Mutating a minibinder against a HotDog ACOT-type protein

The target is a HotDog ACOT-type domain-containing protein from Lactobacillaceae.

Target sequence: MIQKTCQQTRTISERIIFDKDLNDKRTLFGGKTLSLLDENAGLASFKFVKGKIATAGYDHINFWNPITTDKYIKMESFVTGVYHRQIEVFTKIISRDIKTDQPEIAFTSFCTLIVLKSNNEIAIPEIIPETAEEKYLCQGFENRLKQRKTEYLRKNEFLGHLSLN

Starting minibinder: MRFTFDNDMTSAEIVFAMLEYAEDLYGPDSDEIKELRAFIEEAAKNGYDEDDLDDARLYADHLINSYYEKNN

Co-folded model of the target and the binder:
Amino acid sequence: MIQKTCQQTRTISERIIFDKDLNDKRTLFGGKTLSLLDENAGLASFKFVKGKIATAGYDHINFWNPITTDKYIKMESFVTGVYHRQIEVFTKIISRDIKTDQPEIAFTSFCTLIVLKSNNEIAIPEIIPETAEEKYLCQGFENRLKQRKTEYLRKNEFLGHLSLN
Amino acid sequence: MRFTFDNDMTSAEIVFAMLEYAEDLYGPDSDEIKELRAFIEEAAKNGYDEDDLDDARLYADHLINSYYEKNN
């Protein structure tokens, strides 16, 4: 069985926040964050499986703290779950005050990706956590997977209760 | 309109409905639909196992979402 550690999939991006990236409230625009997320999560998944992979969705997108111009950020992504052909990538953003270097968690999310069948005999590794954080996130994968399927199956019920007016 | 399905549909019925919907978007001979059919064929070989059907659904979701993201 091929194995890869969370560290082997880890993808880090760091950047300073400029005025052009802000919304009306002088915080990082949510859409900009999602664009950065897609790039980072995609590369983490490629480090795990070098083949054709498609993004299936995102969940638990949480903006815990605003990101302002007095901050710089570190975005970190790594694989936290594998089941069948499905891959989960966790991403967090740590923001740091430029002057004090005080950190805070600004953003977290999970991305689900699917390994395409058109890959020629590609082997999908096991994921091996090493740090306490990695172990915690990997241990939660099975429950998150079940929750995703449950929410999908209830999708039509949800839509049926929404007004079109 | 984005894809929807009835509450009482089985996983297999949902995936086949998604295939029909995606074929209208991409065309039945597209590489995208060939890939989705490959997922469905694997499921059929395994007696429509729920794990195989879930893989197919995820790829079908990808196709549907990608189509609307490109056209927005």

All structures and binding effects here are model predictions, and experiments might show something different.

1. The first candidate is E35R, and predicted binding drops relative to the starting design, which stays as the template (the best design so far). E35, in the binder's second helix, lies against target loop residues L116, K117 and S118, hydrogen bonding to S118 and to the backbone of K117 and S118. Arginine probably cannot replace this hydrogen bond acceptor, and the candidate has no reliable docked structure.

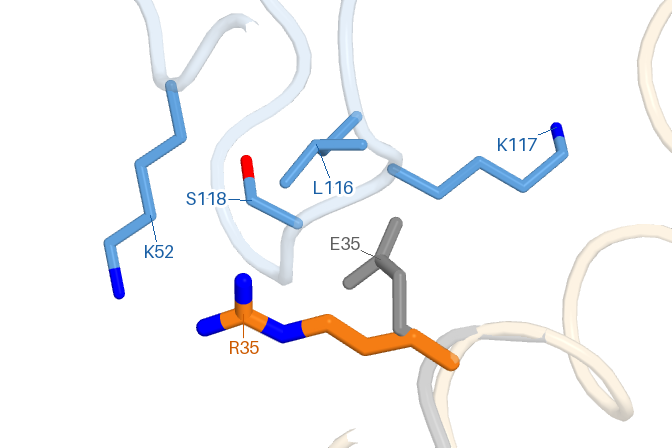
E35R beside target K52, L116, K117 and S118, with the old side chain gray, the new one orange and target residues blue. Only one of the repeated predictions is pictured each time, with dashes for its possible hydrogen bonds; the text counts only contacts that most of the models share.

2. The D55L variant is likely to bind much less avidly than the template. D55, in the binder's third helix, hydrogen bonds to target H84 and Q86 and also contacts R85 and I114. Leucine is similar in size but has no polar atoms in its side chain. Losing those bonds may explain why the complex can no longer be modelled with confidence.

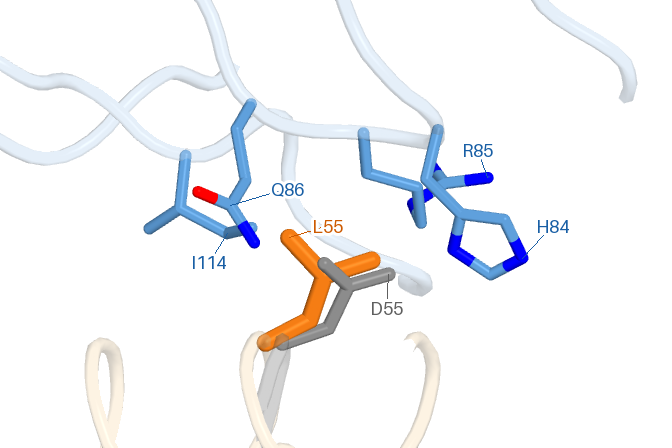
D55L, laid onto the earlier design's pose, with target H84, R85, Q86 and I114.

3. For predicted binding, E35F+E42Y+R57K is very harmful, and the binder's placement becomes uncertain. Two aromatic rings replace the acids that hold the target's L116 to S118 loop, removing both the hydrogen bonding carboxylate of E35 and the salt bridge from E42 to target K117. Binder R57, which rests on target Y152, changes too, so no single mutation can be blamed.

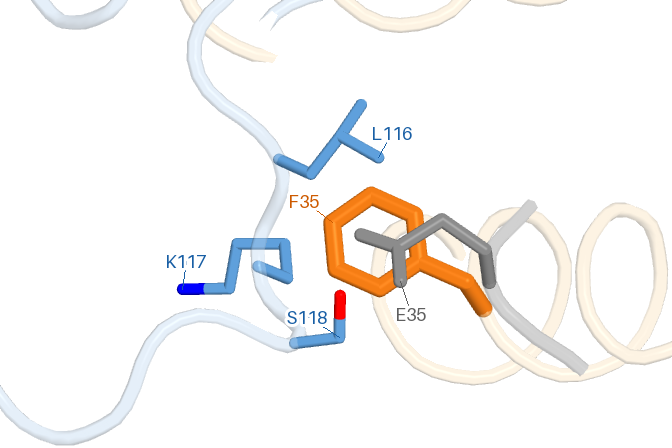
E35F, superimposed on the earlier design's pose, with target L116, K117 and S118.

4. With D61A, modelled binding falls. D61, in the binder's third helix, only grazes target Y152 and K155. The alanine instead brushes target A56, while binder I14 gains a contact with Y152. Such light contacts explain little, though removing a negative charge near K155 may matter.

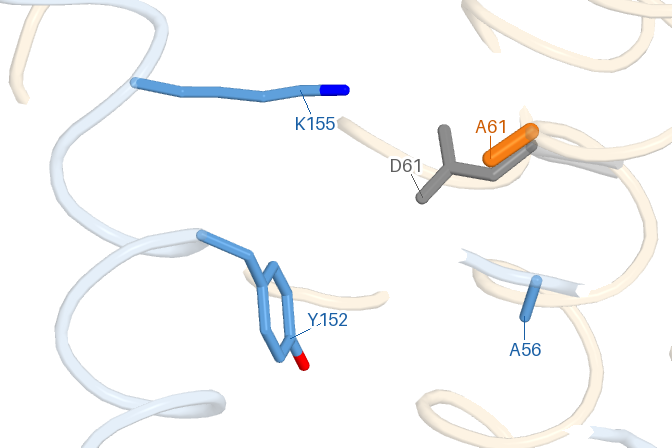
D61A with target A56, Y152 and K155.

5. The M18A+E35P+D55R variant is expected to bind far more weakly than the template, and it yields no dependable complex. Binder M18 has only a marginal contact with target Y152 to lose. Proline at 35, however, removes a hydrogen bonding side chain and may distort the helix, while arginine at 55 brings positive charge toward target R85. Either could be damaging, but their effects are not separated.

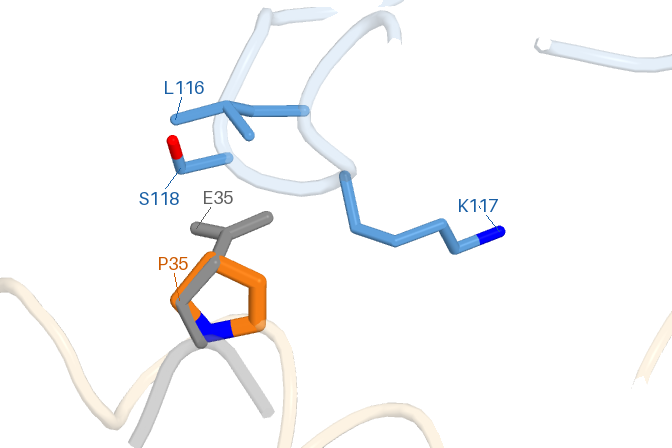
E35P, overlaid on the earlier design's pose, with target L116, K117 and S118.

6. R57L is beneficial for predicted binding and becomes the template. Both side chains at this third-helix position lie against target Y152, but leucine offers the ring a nonpolar surface and removes a positive charge near a lysine-bearing target helix, which plausibly helps. Nearby, binder D54 gains a hydrogen bond to target Y83 and now bonds to Q86 through backbone, while binder D52 loses its bond to H84.

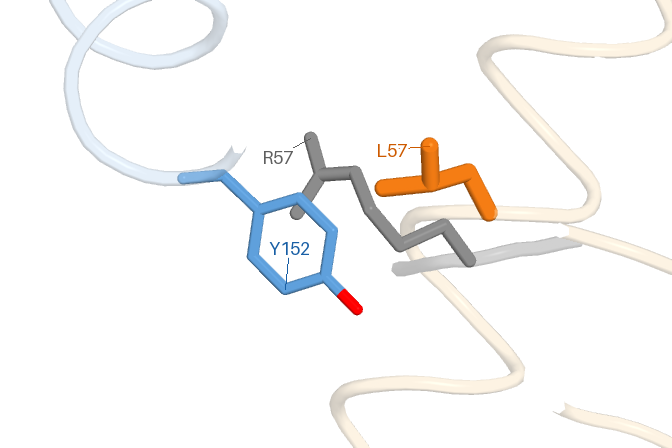
R57L with target Y152.

7. Next is D51K, and binding rises, per the model, so it is carried forward. D51, early in the binder's third helix, contacts target Y83 and H84 and hydrogen bonds to Y83. Lysine keeps both contacts but trades that bond for a backbone hydrogen bond with H84. Its long aliphatic stem may sit better against the two rings.

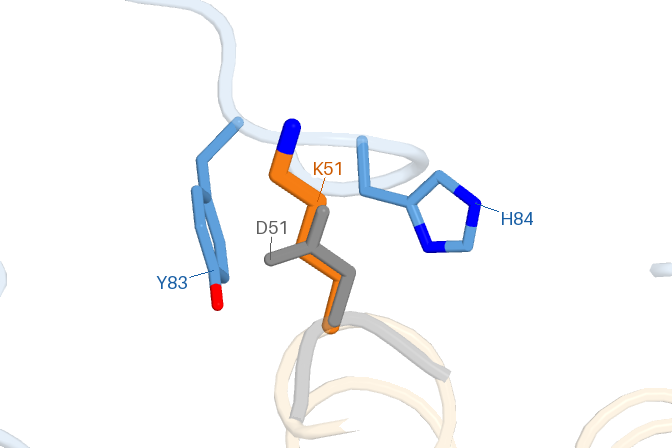
D51K with target Y83 and H84.

8. The D52T variant is likely to bind about as well as the template, which is retained. At this third-helix position, aspartate and threonine alike only skim target H84, suggesting that the charge contributes little. Binder F5 loses its contact with target Y152, and binder K51 its backbone bond to H84, at no evident cost.

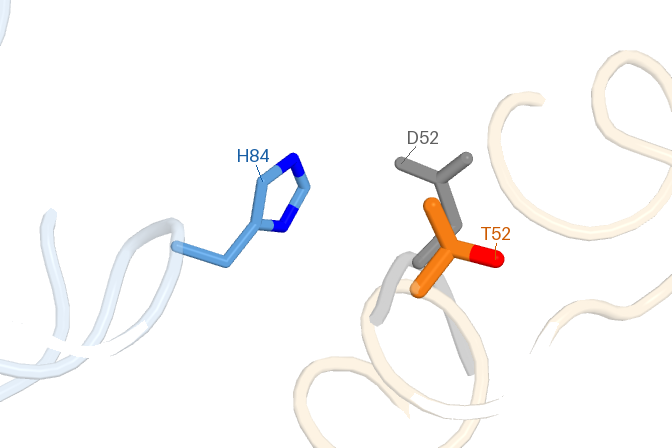
D52T with target H84.

9. For modelled binding, R37K is inconsequential, and it is not kept. Neither side chain at this position in the binder's second helix has a persistent target contact, and the charge is preserved. A contact between binder M18 and target Y152 disappears without changing the outcome.

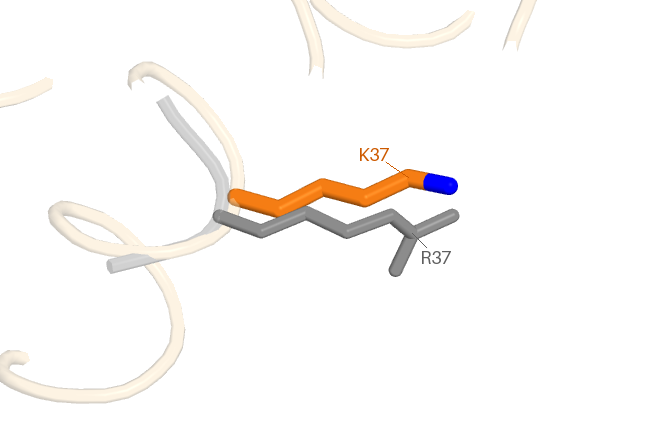
R37K, with no target residue near enough to be drawn.

10. With S11D+A17S+A60G, predicted binding improves, and all three mutations enter the template. None of the original residues engages the target consistently, and neither S17 nor G60 does. D11, in the binder's first helix, forms a salt bridge with target K149 as binder E50 loses its own, and binder F5 loses some contact with target N156. The new bridge is the most visible explanation, but S11D is not tested alone.

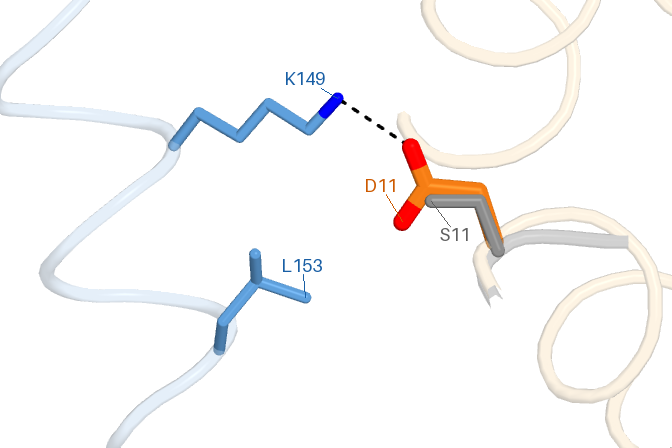
S11D with target K149 and L153.

11. On the new template, the D52T variant is expected to bind about as avidly as its parent, and it is set aside. Either residue again has only a glancing contact with target H84. Binder R2 reaches target L159, and binder K51 loses its backbone bond to H84. The same result in two backgrounds suggests that position 52 is peripheral.

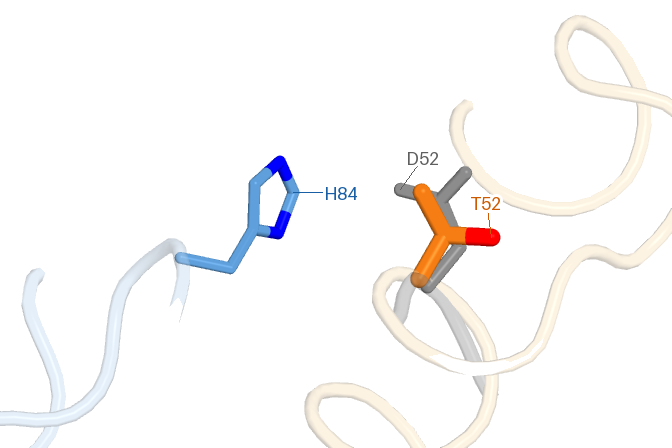
D52T on the updated template, with target H84.

12. D11E makes little difference to computed binding, so the template keeps aspartate. The longer glutamate preserves the salt bridge with target K149, and binder E50 regains its bridge to the same lysine. Either acid appears to serve here, and an extra partner for K149 brings no clear gain.

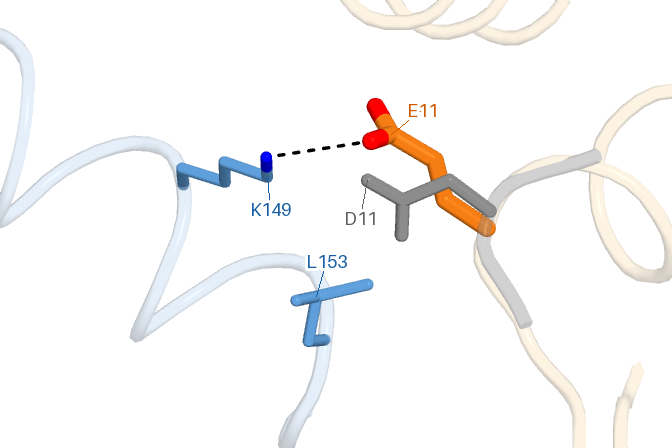
D11E with target K149 and L153.

13. With F3V+D52S+D61F, binding drops sharply, per the model. In the template, binder D61 now contacts target Y152 and forms a salt bridge with K155. Phenylalanine touches both, plus N156, but cannot pair charges. Positions 3 and 52 make only faint contacts before and after. Binder F5 and M18 both leave target Y152, and F5 loses its backbone bond to N156. This patch seems disrupted despite some new contacts, though the responsible mutation is unclear.

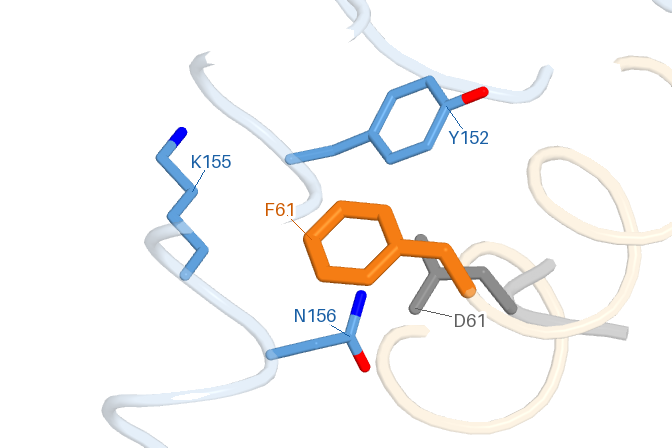
D61F with target Y152, K155 and N156.

14. The F5Y+D11L+F39L variant is predicted to bind much less avidly than the template. In the binder's opening loop, tyrosine at 5 adds hydrogen bonds to the backbone of target Y152 and L153 but no longer nestles against Y152. Leucine at 11 gives up the K149 salt bridge, and leucine at 39 keeps target K117 but loses I114. Binder E35 also loosens its hold on target K117 and S118 and pairs with target K52. Several sites suffer together, so the cost cannot be apportioned.

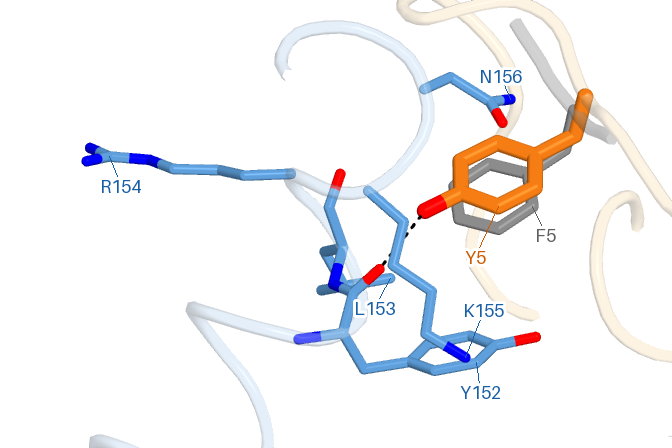
F5Y with target Y152, L153, R154, K155 and N156.

15. For predicted binding, M18Y is harmful. M18, in the binder's first helix, leans against target Y152. Tyrosine keeps that contact and adds a hydrogen bond, while binder F5 gains contact with target N156. These gains do not explain the decline; flexible methionine may simply fit better than a rigid ring.

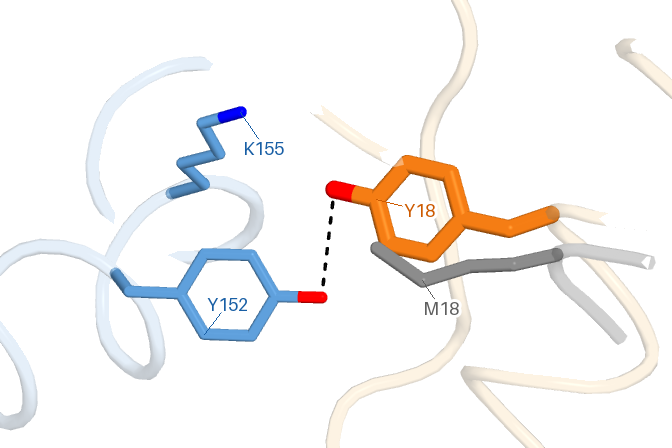
M18Y with target Y152 and K155.

16. With Y59L, modelled binding holds steady, and the template is unchanged. Y59, in the binder's third helix, covers target I114 and L116, whereas leucine reaches only I114. Binder F39 gains a contact with target R85, and binder D55 loses one with I114. A smaller hydrophobic side chain seems sufficient here.

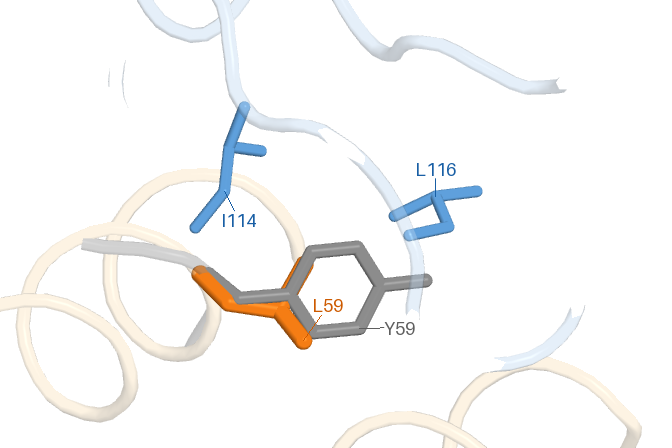
Y59L with target I114 and L116.

17. The A38D+E50Y+D54Q variant is likely to bind far less well than the template, and no trustworthy binding mode emerges. Binder D54 hydrogen bonds to target Y83 and forms a salt bridge with K149, which neutral glutamine cannot do. Binder A38 sits against target K117, where aspartate might crowd the loop despite its complementary charge, and E50 only grazes Y83 and K149. Losing D54 is a plausible but unisolated cause.

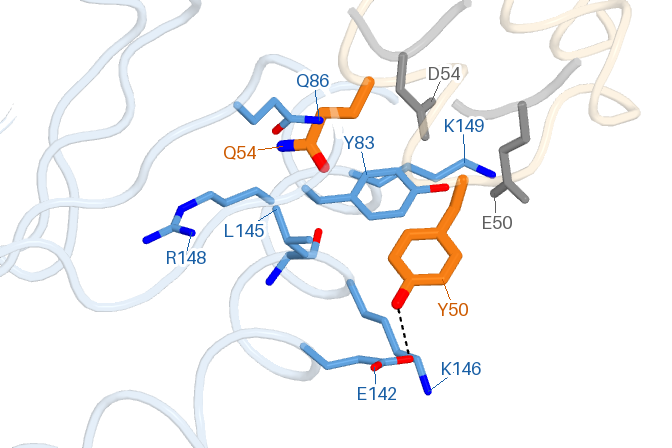
D54Q and E50Y with target Y83, Q86, E142, L145, K146, R148 and K149.

18. M18R is very harmful to predicted binding. Methionine's contact with target Y152 gives way to fleeting arginine contacts with Y152, K155 and N156. Binder F5 loses Y152, L153 and its backbone bond to N156, while binder D6 bonds to N156 instead. A positive charge near K155 may unsettle this cluster. As with M18Y, a larger, more polar residue appears to fit poorly.

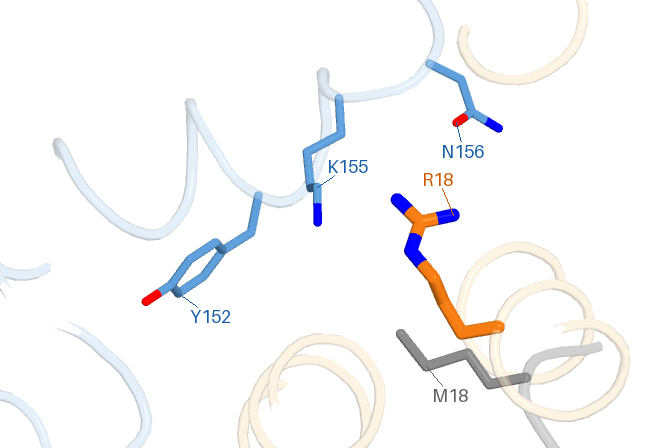
M18R with target Y152, K155 and N156.

19. With F5Y alone, binding drops, per the model, so the template stands. Binder F5 lies against target Y152 and L153. Tyrosine hydrogen bonds to their backbone and keeps the backbone bond to N156, but its ring now rests on N156. The new bonds apparently do not repay the lost hydrophobic contact. The decline is smaller than in candidate 14, suggesting that D11L, F39L or both add to the damage there.

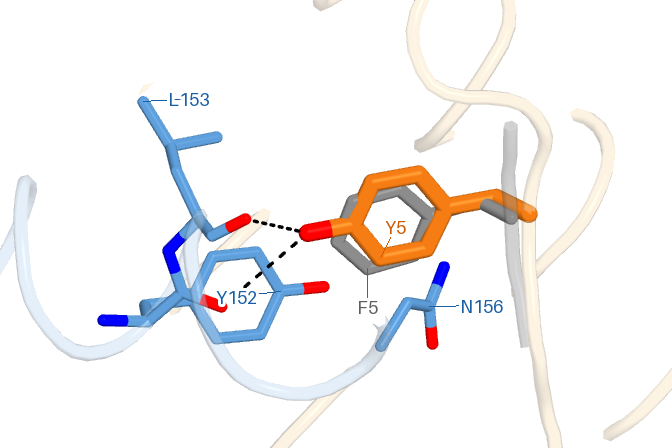
F5Y with target Y152, L153 and N156.

The best design is candidate 10, which carries S11D+A17S+D51K+R57L+A60G. It is predicted to bind far better than the starting design, and its interface is modelled with confidence.

Final sequence: MRFTFDNDMTDAEIVFSMLEYAEDLYGPDSDEIKELRAFIEEAAKNGYDEKDLDDALLYGDHLINSYYEKNN

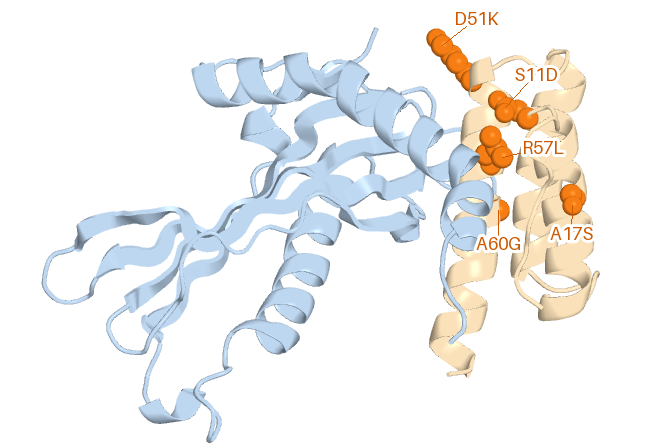
The whole final complex, with the target pale blue, the binder pale orange and side chains that differ from the start as orange spheres.

The predictions favor a binder that combines well-placed acids with fitted hydrophobic side chains. Binder E35 holds the target's L116 to S118 loop, and D55 bonds to target H84, R85 and Q86. Every candidate that replaces either acid fares worse. Binder E42 pairs with target K117, D11 and D54 with K149, and D61 with K155. Either acid suits position 11, while the evidence for keeping E42 and D54 comes only from contacts and combined mutations.

Around target Y152 and L153, the predictions favor nonpolar residues: phenylalanine at binder position 5, methionine at 18 and leucine at 57. Lysine is preferred to aspartate at 51, beside target Y83 and H84. Binder F39, L58 and Y59 cover target I114 and its neighbors, with leucine also tolerated at 59, and binder H62 bonds to the backbone of target T55. Positions 37 and 52 accept the substitutions tried.

The changes to avoid are removing the anchoring acids, placing arginine at binder position 18 or 35, and introducing tyrosine at 5 or 18, where extra hydrogen bonds come with weaker predicted binding.